User: The target is a reverse transcriptase zinc-binding domain-containing protein from Triticeae, possibly a single domain of it: NETVQHLLFDCVVAQHVWDFVSEFFGVDKIANFENILSFWQMHKKNVVLNLVTTATLWSLWRLRNEFCFQGRKWKSVKCILAKVSCYLHHWKVLCDDVQATLLQRCILLLDKRRGELLRIAWR

The starting design is a minibinder of 93 residues: MKMAQLKFAASEMKEIVRVMYRNTKAEAKKRKKKAGGKRRKKIKKGMKKVKKARDNAMAAADKAVAENTLKSKDALVSAMVNFLFKVDELLKN

Here is the predicted structure of the unmutated complex.
């Protein structure tokens, strides 16, 4: 069970991604499912938060499967941010206009953050 | 074009549920082999809840496509979150 908590929340890559999510929504540190559940209960109809946390959890979970079953040796914040951005782009159709605008802003900031990481690495 | 995008989004969510359920079931099987009677029963009970949450999310995805309403789309998103929560509850054991 420590592997799931570490993969989804505790590892350095997961912490960076959740820091972005926390900053975007203006919430305290996301360190476990209980934190996500409390945000969901507090903002029960916050579709955008639910979509972003779902995409993040799934993207991190998928990398676990790739490491455990497909032999990949590393993951990066850039890869996770790209996957999250891609899922959110596909999932905009689930939103009304107000939600879609906020979701699009999240997508743009994810893409900007990913671009910043690429430039830093290139230096 | 909107209906095609909705069908694609729903299909992606169904694939997420399908893959996570398969992986969660495999992990539960591993943990049941190592567990004593009480913990084994708790894991088995948790898997029943995960299976129900899977079925609900799969049905919600189909309903969102069939109805194409904000209510049915909100229900799909809620069902996805509930499924992930049930998976987490199981894996804490």

What does the site look like?

Reply: It is mostly helical and rich in aromatic and aliphatic side chains. Helix 1 of the binder lies along target W58, W61, Y87, H90, W91 and V93, while helix 3 covers target F33, L37, W40, L51, T54 and L57. Both reach target L94. Every structure and every effect on binding described here is computed by a predictive model, not measured. Each design is compared with the reference, the best design so far, which is initially the starting sequence.

User: What does I16->F do?

Reply: Binder I16, in helix 1, rests against target W58 and W91. With phenylalanine there, the design is predicted to bind more weakly. It has no reliably modelled pose, but a rigid ring may fit poorly against the two tryptophans.

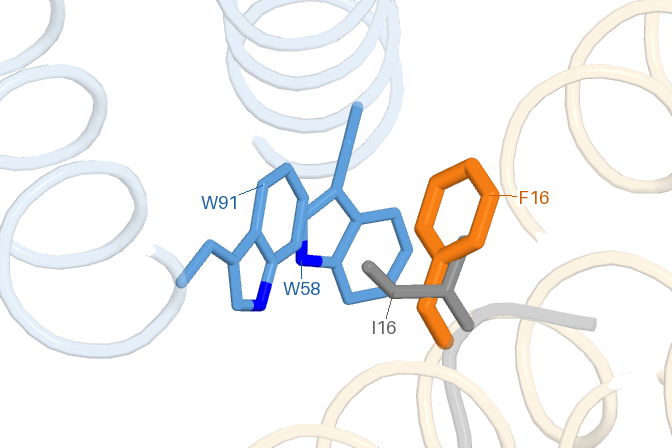
I16->F beside target W58 and W91, with the old side chain in gray, the new one in orange and target residues in blue. Only one of the repeated predictions is pictured each time, with dashes for its possible hydrogen bonds; the text goes by what most predictions agree on, which may be fewer bonds.

User: What about E12->W?

Reply: Binder E12, also in helix 1, lies against target Y87 and H90 and forms hydrogen bonds to H90 and W91. The replacement is predicted to destabilize the complex. Its contacts are uncertain, though the likely cost is the carboxylate, whose ability to accept hydrogen bonds an indole cannot match.

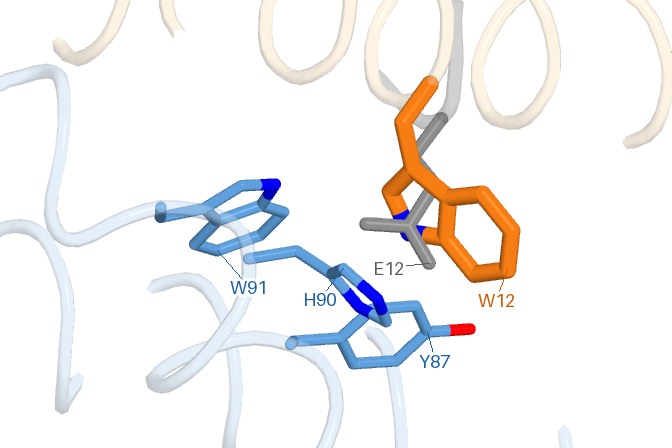
E12->W with target Y87, H90 and W91.

User: How does F8->Y fare?

Reply: Binder F8 leans on target H90 from helix 1. Predicted binding is about the same with tyrosine, so the reference stands. The new ring keeps that contact, and its hydroxyl gains no partner on the target. Elsewhere, binder N23 loses its hydrogen bond to target N65 and binder V87 leaves target W61, apparently at little net cost.

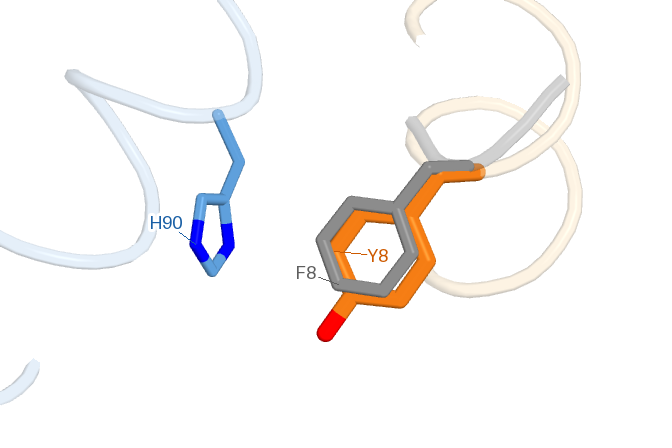
F8->Y next to target H90.

User: And K73->F, in helix 3?

Reply: Binder K73 donates a hydrogen bond to the backbone of target V93 and lies along target L94. Weaker binding is predicted for this design, and the model cannot place it with confidence. Lysine probably suits the spot because it combines a flexible hydrocarbon stem with a polar tip, whereas phenylalanine has no side-chain donor.

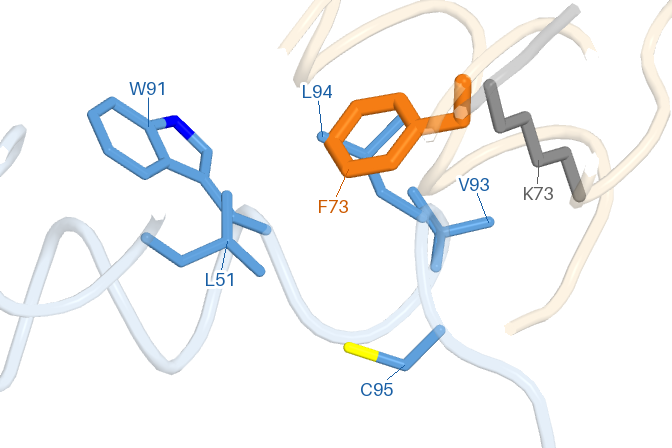
K73->F laid onto the reference pose, with target L51, W91, V93, L94 and C95.

User: What happens with E12->Y?

Reply: This again replaces the glutamate bonded to target H90 and W91. The design is predicted to bind more weakly, and no dependable pose emerges. Tyrosine can form hydrogen bonds, but one hydroxyl on a long ring presumably cannot stand in for two carboxylate oxygens.

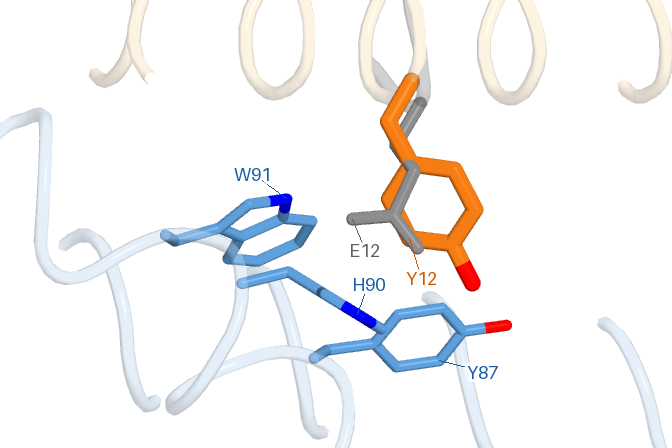
E12->Y with target Y87, H90 and W91.

User: What does L76->W do?

Reply: Binder L76, in helix 3, only grazes target L94. Tryptophan here is predicted to destabilize the complex. The resulting pose is uncertain, and so slight an original contact does not explain the loss. One possibility is that the large ring disturbs the packing of the binder's own helices.

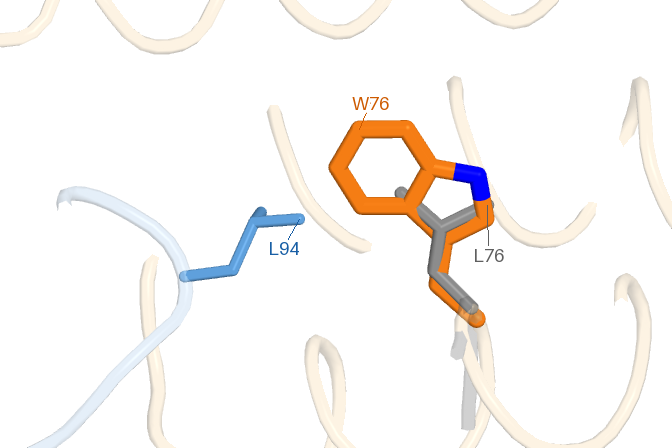
L76->W laid onto the reference pose, near target L94.

User: How about V77->M?

Reply: Binder V77 sits against target N50 and L51. The methionine design is predicted to bind more weakly, with no trustworthy placement. A compact side chain may suit this stretch of helix 3 because the target comes too close to accommodate a longer one.

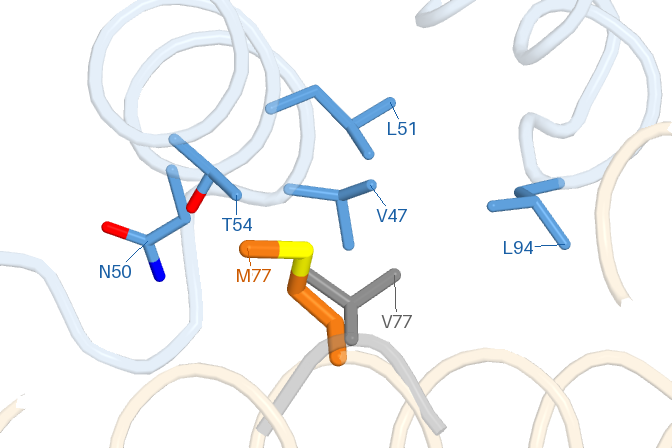
V77->M among target V47, N50, L51, T54 and L94.

User: And I16->K?

Reply: Binder I16 offers a nonpolar surface to target W58 and W91. Lysine in its place is predicted to destabilize the complex. No firm contacts can be assigned, but the replacement probably trades well-fitted packing for a charge that is costly to shield from water.

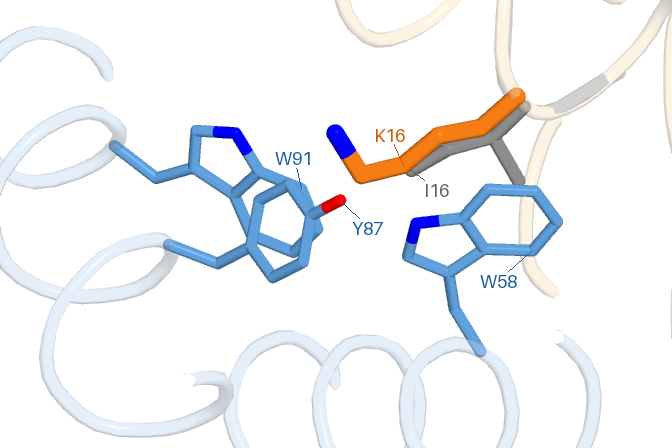
I16->K laid onto the reference pose, with target W58, Y87 and W91.

User: What happens with D74->H?

Reply: Binder D74, in helix 3, hardly reaches target V47. With histidine, the design is predicted to bind much more tightly and becomes the reference. H74 settles against target V47 and forms a hydrogen bond to target Q99. The imidazole seems to suit this mixed patch, giving the valine a ring surface and the glutamine a polar nitrogen.

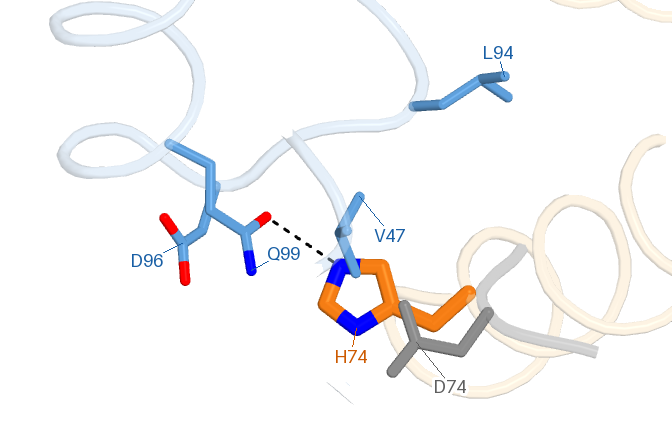
D74->H with target V47, L94, D96 and Q99.

User: With H74 carried forward, what does M20->F do?

Reply: Binder M20, in helix 1, contacts target W58 and W61. The replacement is predicted to destabilize the complex. Phenylalanine still touches both rings, and binder E15 and V19 gain contacts with target W58 and W61, respectively. In helix 3, however, binder L84 loses target T54, and binder V87 and L91 lose target W61. The stiffer side chain may be accommodated at the expense of that helix's fit.

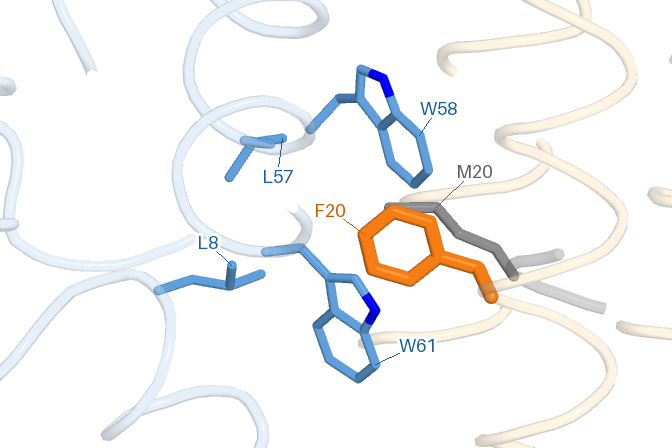
M20->F with target L8, L57, W58 and W61.

User: How does I16->S fare?

Reply: The reference still has I16 against target W58 and W91. Much weaker binding is predicted with serine, and the pose is unresolved. A small polar group probably leaves the tryptophans poorly covered. Taken with phenylalanine and lysine, this suggests a need for both nonpolar character and a particular size.

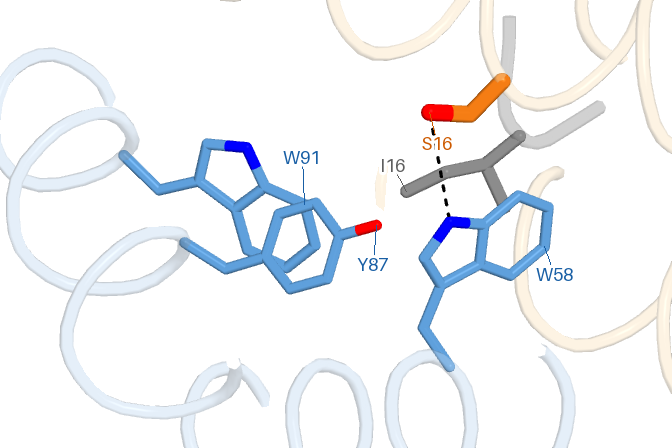
I16->S with target W58, Y87 and W91.

User: What about E12->N?

Reply: Binder E12 retains its hydrogen bonds to target H90 and W91 in this reference. The asparagine design is predicted to bind far more weakly. Its placement is unreliable, but a shorter, neutral amide may be unable to bridge the same partners. Polarity alone appears insufficient.

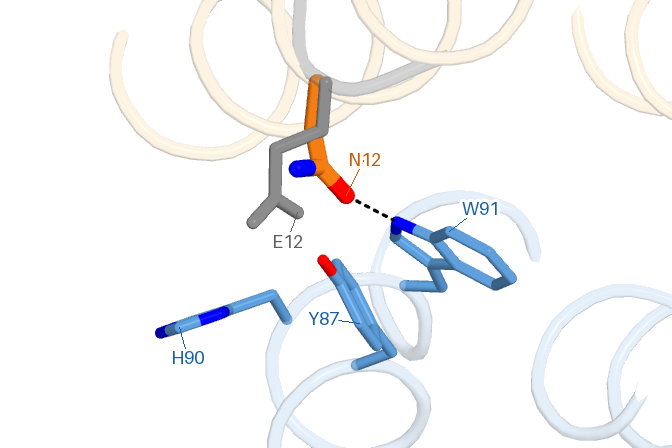
E12->N with target Y87, H90 and W91.

User: And E12->V?

Reply: Besides forming hydrogen bonds, binder E12 rests on target Y87 and H90. Valine is predicted to destabilize the complex greatly, leaving no clear pose. It cannot form side-chain hydrogen bonds and is probably too short to reproduce the packing.

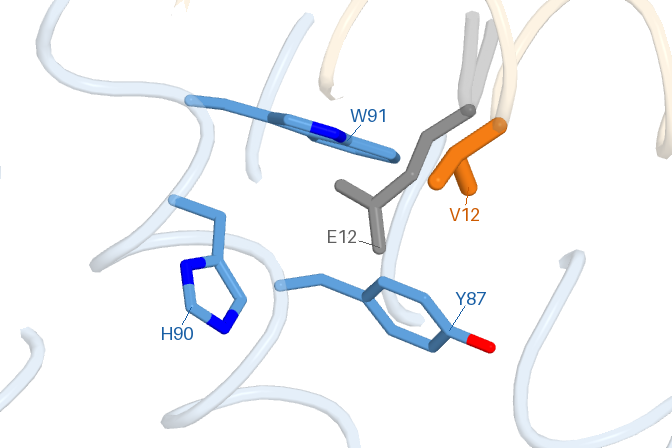
E12->V with target Y87, H90 and W91.

User: What does E12->K do?

Reply: It reverses the charge of the side chain bonded to target H90 and W91. This design is predicted to bind much more weakly. Lysine merely brushes target W91, with the hydrogen bonds and the packing on Y87 and H90 gone. Since lysine has length but cannot accept hydrogen bonds through its charged tip, the likely requirement is an acceptor with glutamate's reach and geometry.

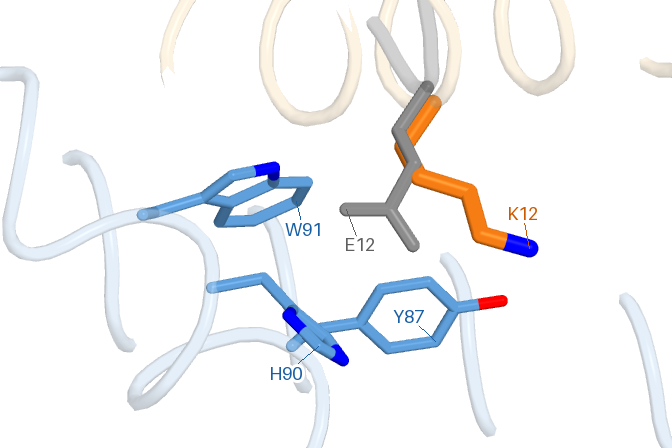
E12->K with target Y87, H90 and W91.

User: How about L6->R?

Reply: Binder L6, early in helix 1, makes only glancing contact with target V93 and L94 in the reference. Arginine is predicted to destabilize the complex severely, and its position is uncertain. Those light contacts do not account for so large an effect, although a charge may be unwelcome beside this nonpolar patch or within the binder's fold.

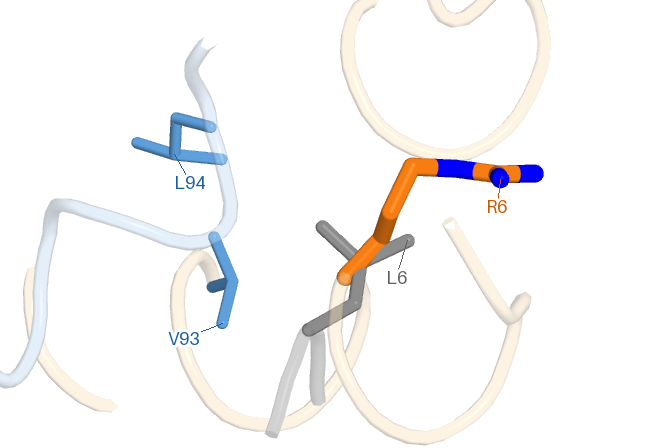
L6->R near target V93 and L94.

User: What happens with N23->D?

Reply: Binder N23, in helix 1, bonds to target N65 in the starting design, but in the current reference it just skims target W61. With aspartate, the design is predicted to bind far more tightly and takes over as the reference. D23 both lies against target W61 and forms a hydrogen bond to it. As the size hardly changes, the likely advantage is that a carboxylate is a stronger acceptor for the indole NH than an amide is.

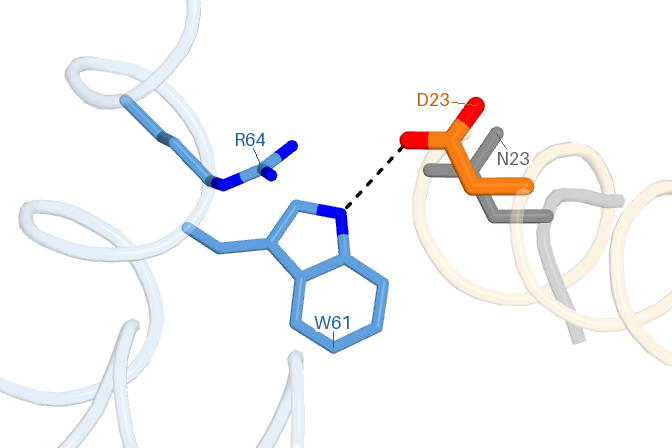
N23->D with target W61 and R64.

User: With H74 and D23 in place, what about D88->L?

Reply: Binder D88, in helix 3, sits against target F33. Leucine is predicted to stabilize the complex, making this design the reference. L88 contacts target F33, W40 and L57, a hydrophobic cluster that plausibly prefers a hydrocarbon to a charge. Binder L84 and F85 also gain target W40, and binder R31 reaches target N1, while binder V77 loses target N50 and binder L91 loses target V4.

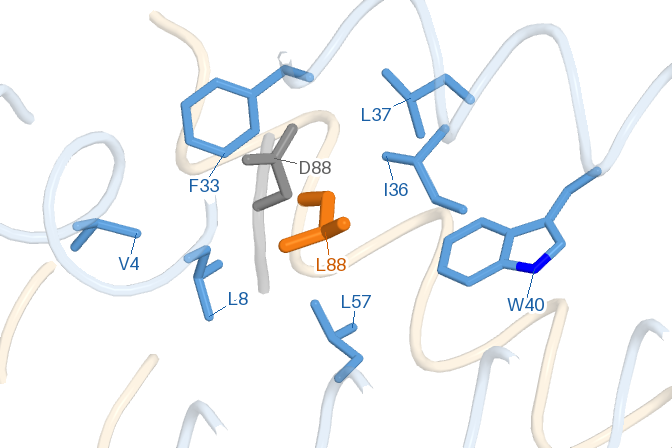
D88->L among target residues including F33, L37, W40 and L57.

User: How does V77->I fare?

Reply: Binder V77 now touches target V47, L51 and L94. Isoleucine leaves predicted binding essentially unchanged, so valine stays. I77 keeps target L51 and L94 but loses V47, and binder L6 loses target V93. A slightly larger branched side chain seems tolerable without adding anything useful.

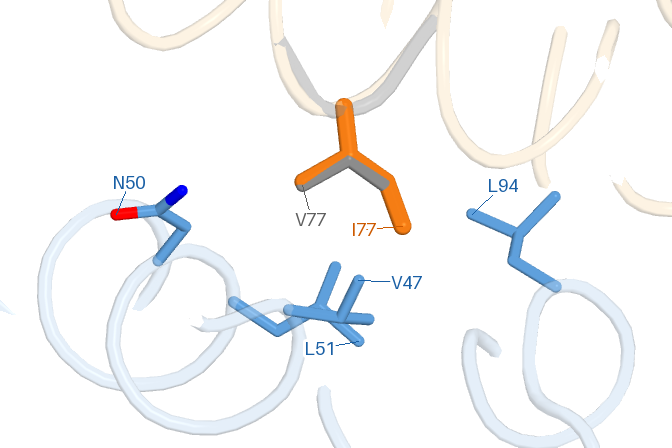
V77->I with target V47, N50, L51 and L94.

User: Which design is best overall?

Reply: The one carrying N23->D + D74->H + D88->L, which is predicted to bind much more tightly than the starting design and has a confidently modelled interface. Its sequence is: MKMAQLKFAASEMKEIVRVMYRDTKAEAKKRKKKAGGKRRKKIKKGMKKVKKARDNAMAAADKAVAENTLKSKHALVSAMVNFLFKVLELLKN

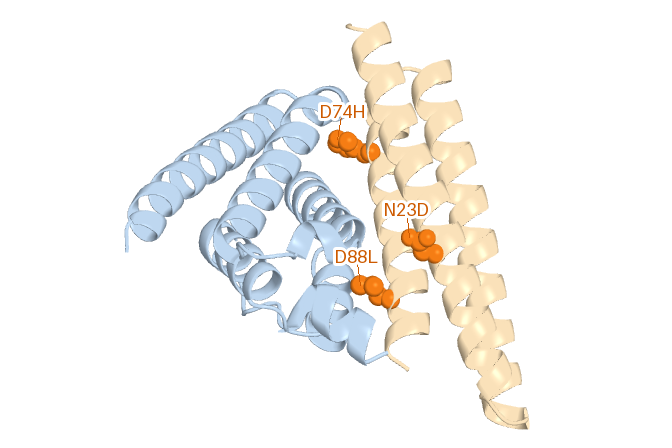
The whole final complex, with the target in pale blue, the binder in pale orange and the side chains that differ from the start as orange spheres.

User: What does this target want from a binder?

Reply: The predictions favor closely fitted nonpolar side chains bordered by specific hydrogen bonds. On binder helix 1, I16 and a flexible M20 cover target W58, W61 and W91. On helix 3, they favor valine or isoleucine at 77 and leucine at 88, which joins binder L84 and F85 around target W40. Binder position 8 accepts either phenylalanine or tyrosine against target H90.

For the polar contacts, they favor glutamate at binder position 12 for target H90 and W91, aspartate at 23 for target W61, lysine at 73 for the backbone of target V93, and histidine at 74 for target Q99. The target's tryptophans thus serve both as packing surfaces and as hydrogen bond partners.

In the binder, the predictions argue against replacing E12, against phenylalanine at 16, 20 or 73, and against tryptophan at 76, methionine at 77, lysine or serine at 16, and arginine at 6. Extra bulk alone is not favored, and each side chain needs the shape and polarity of the patch it faces.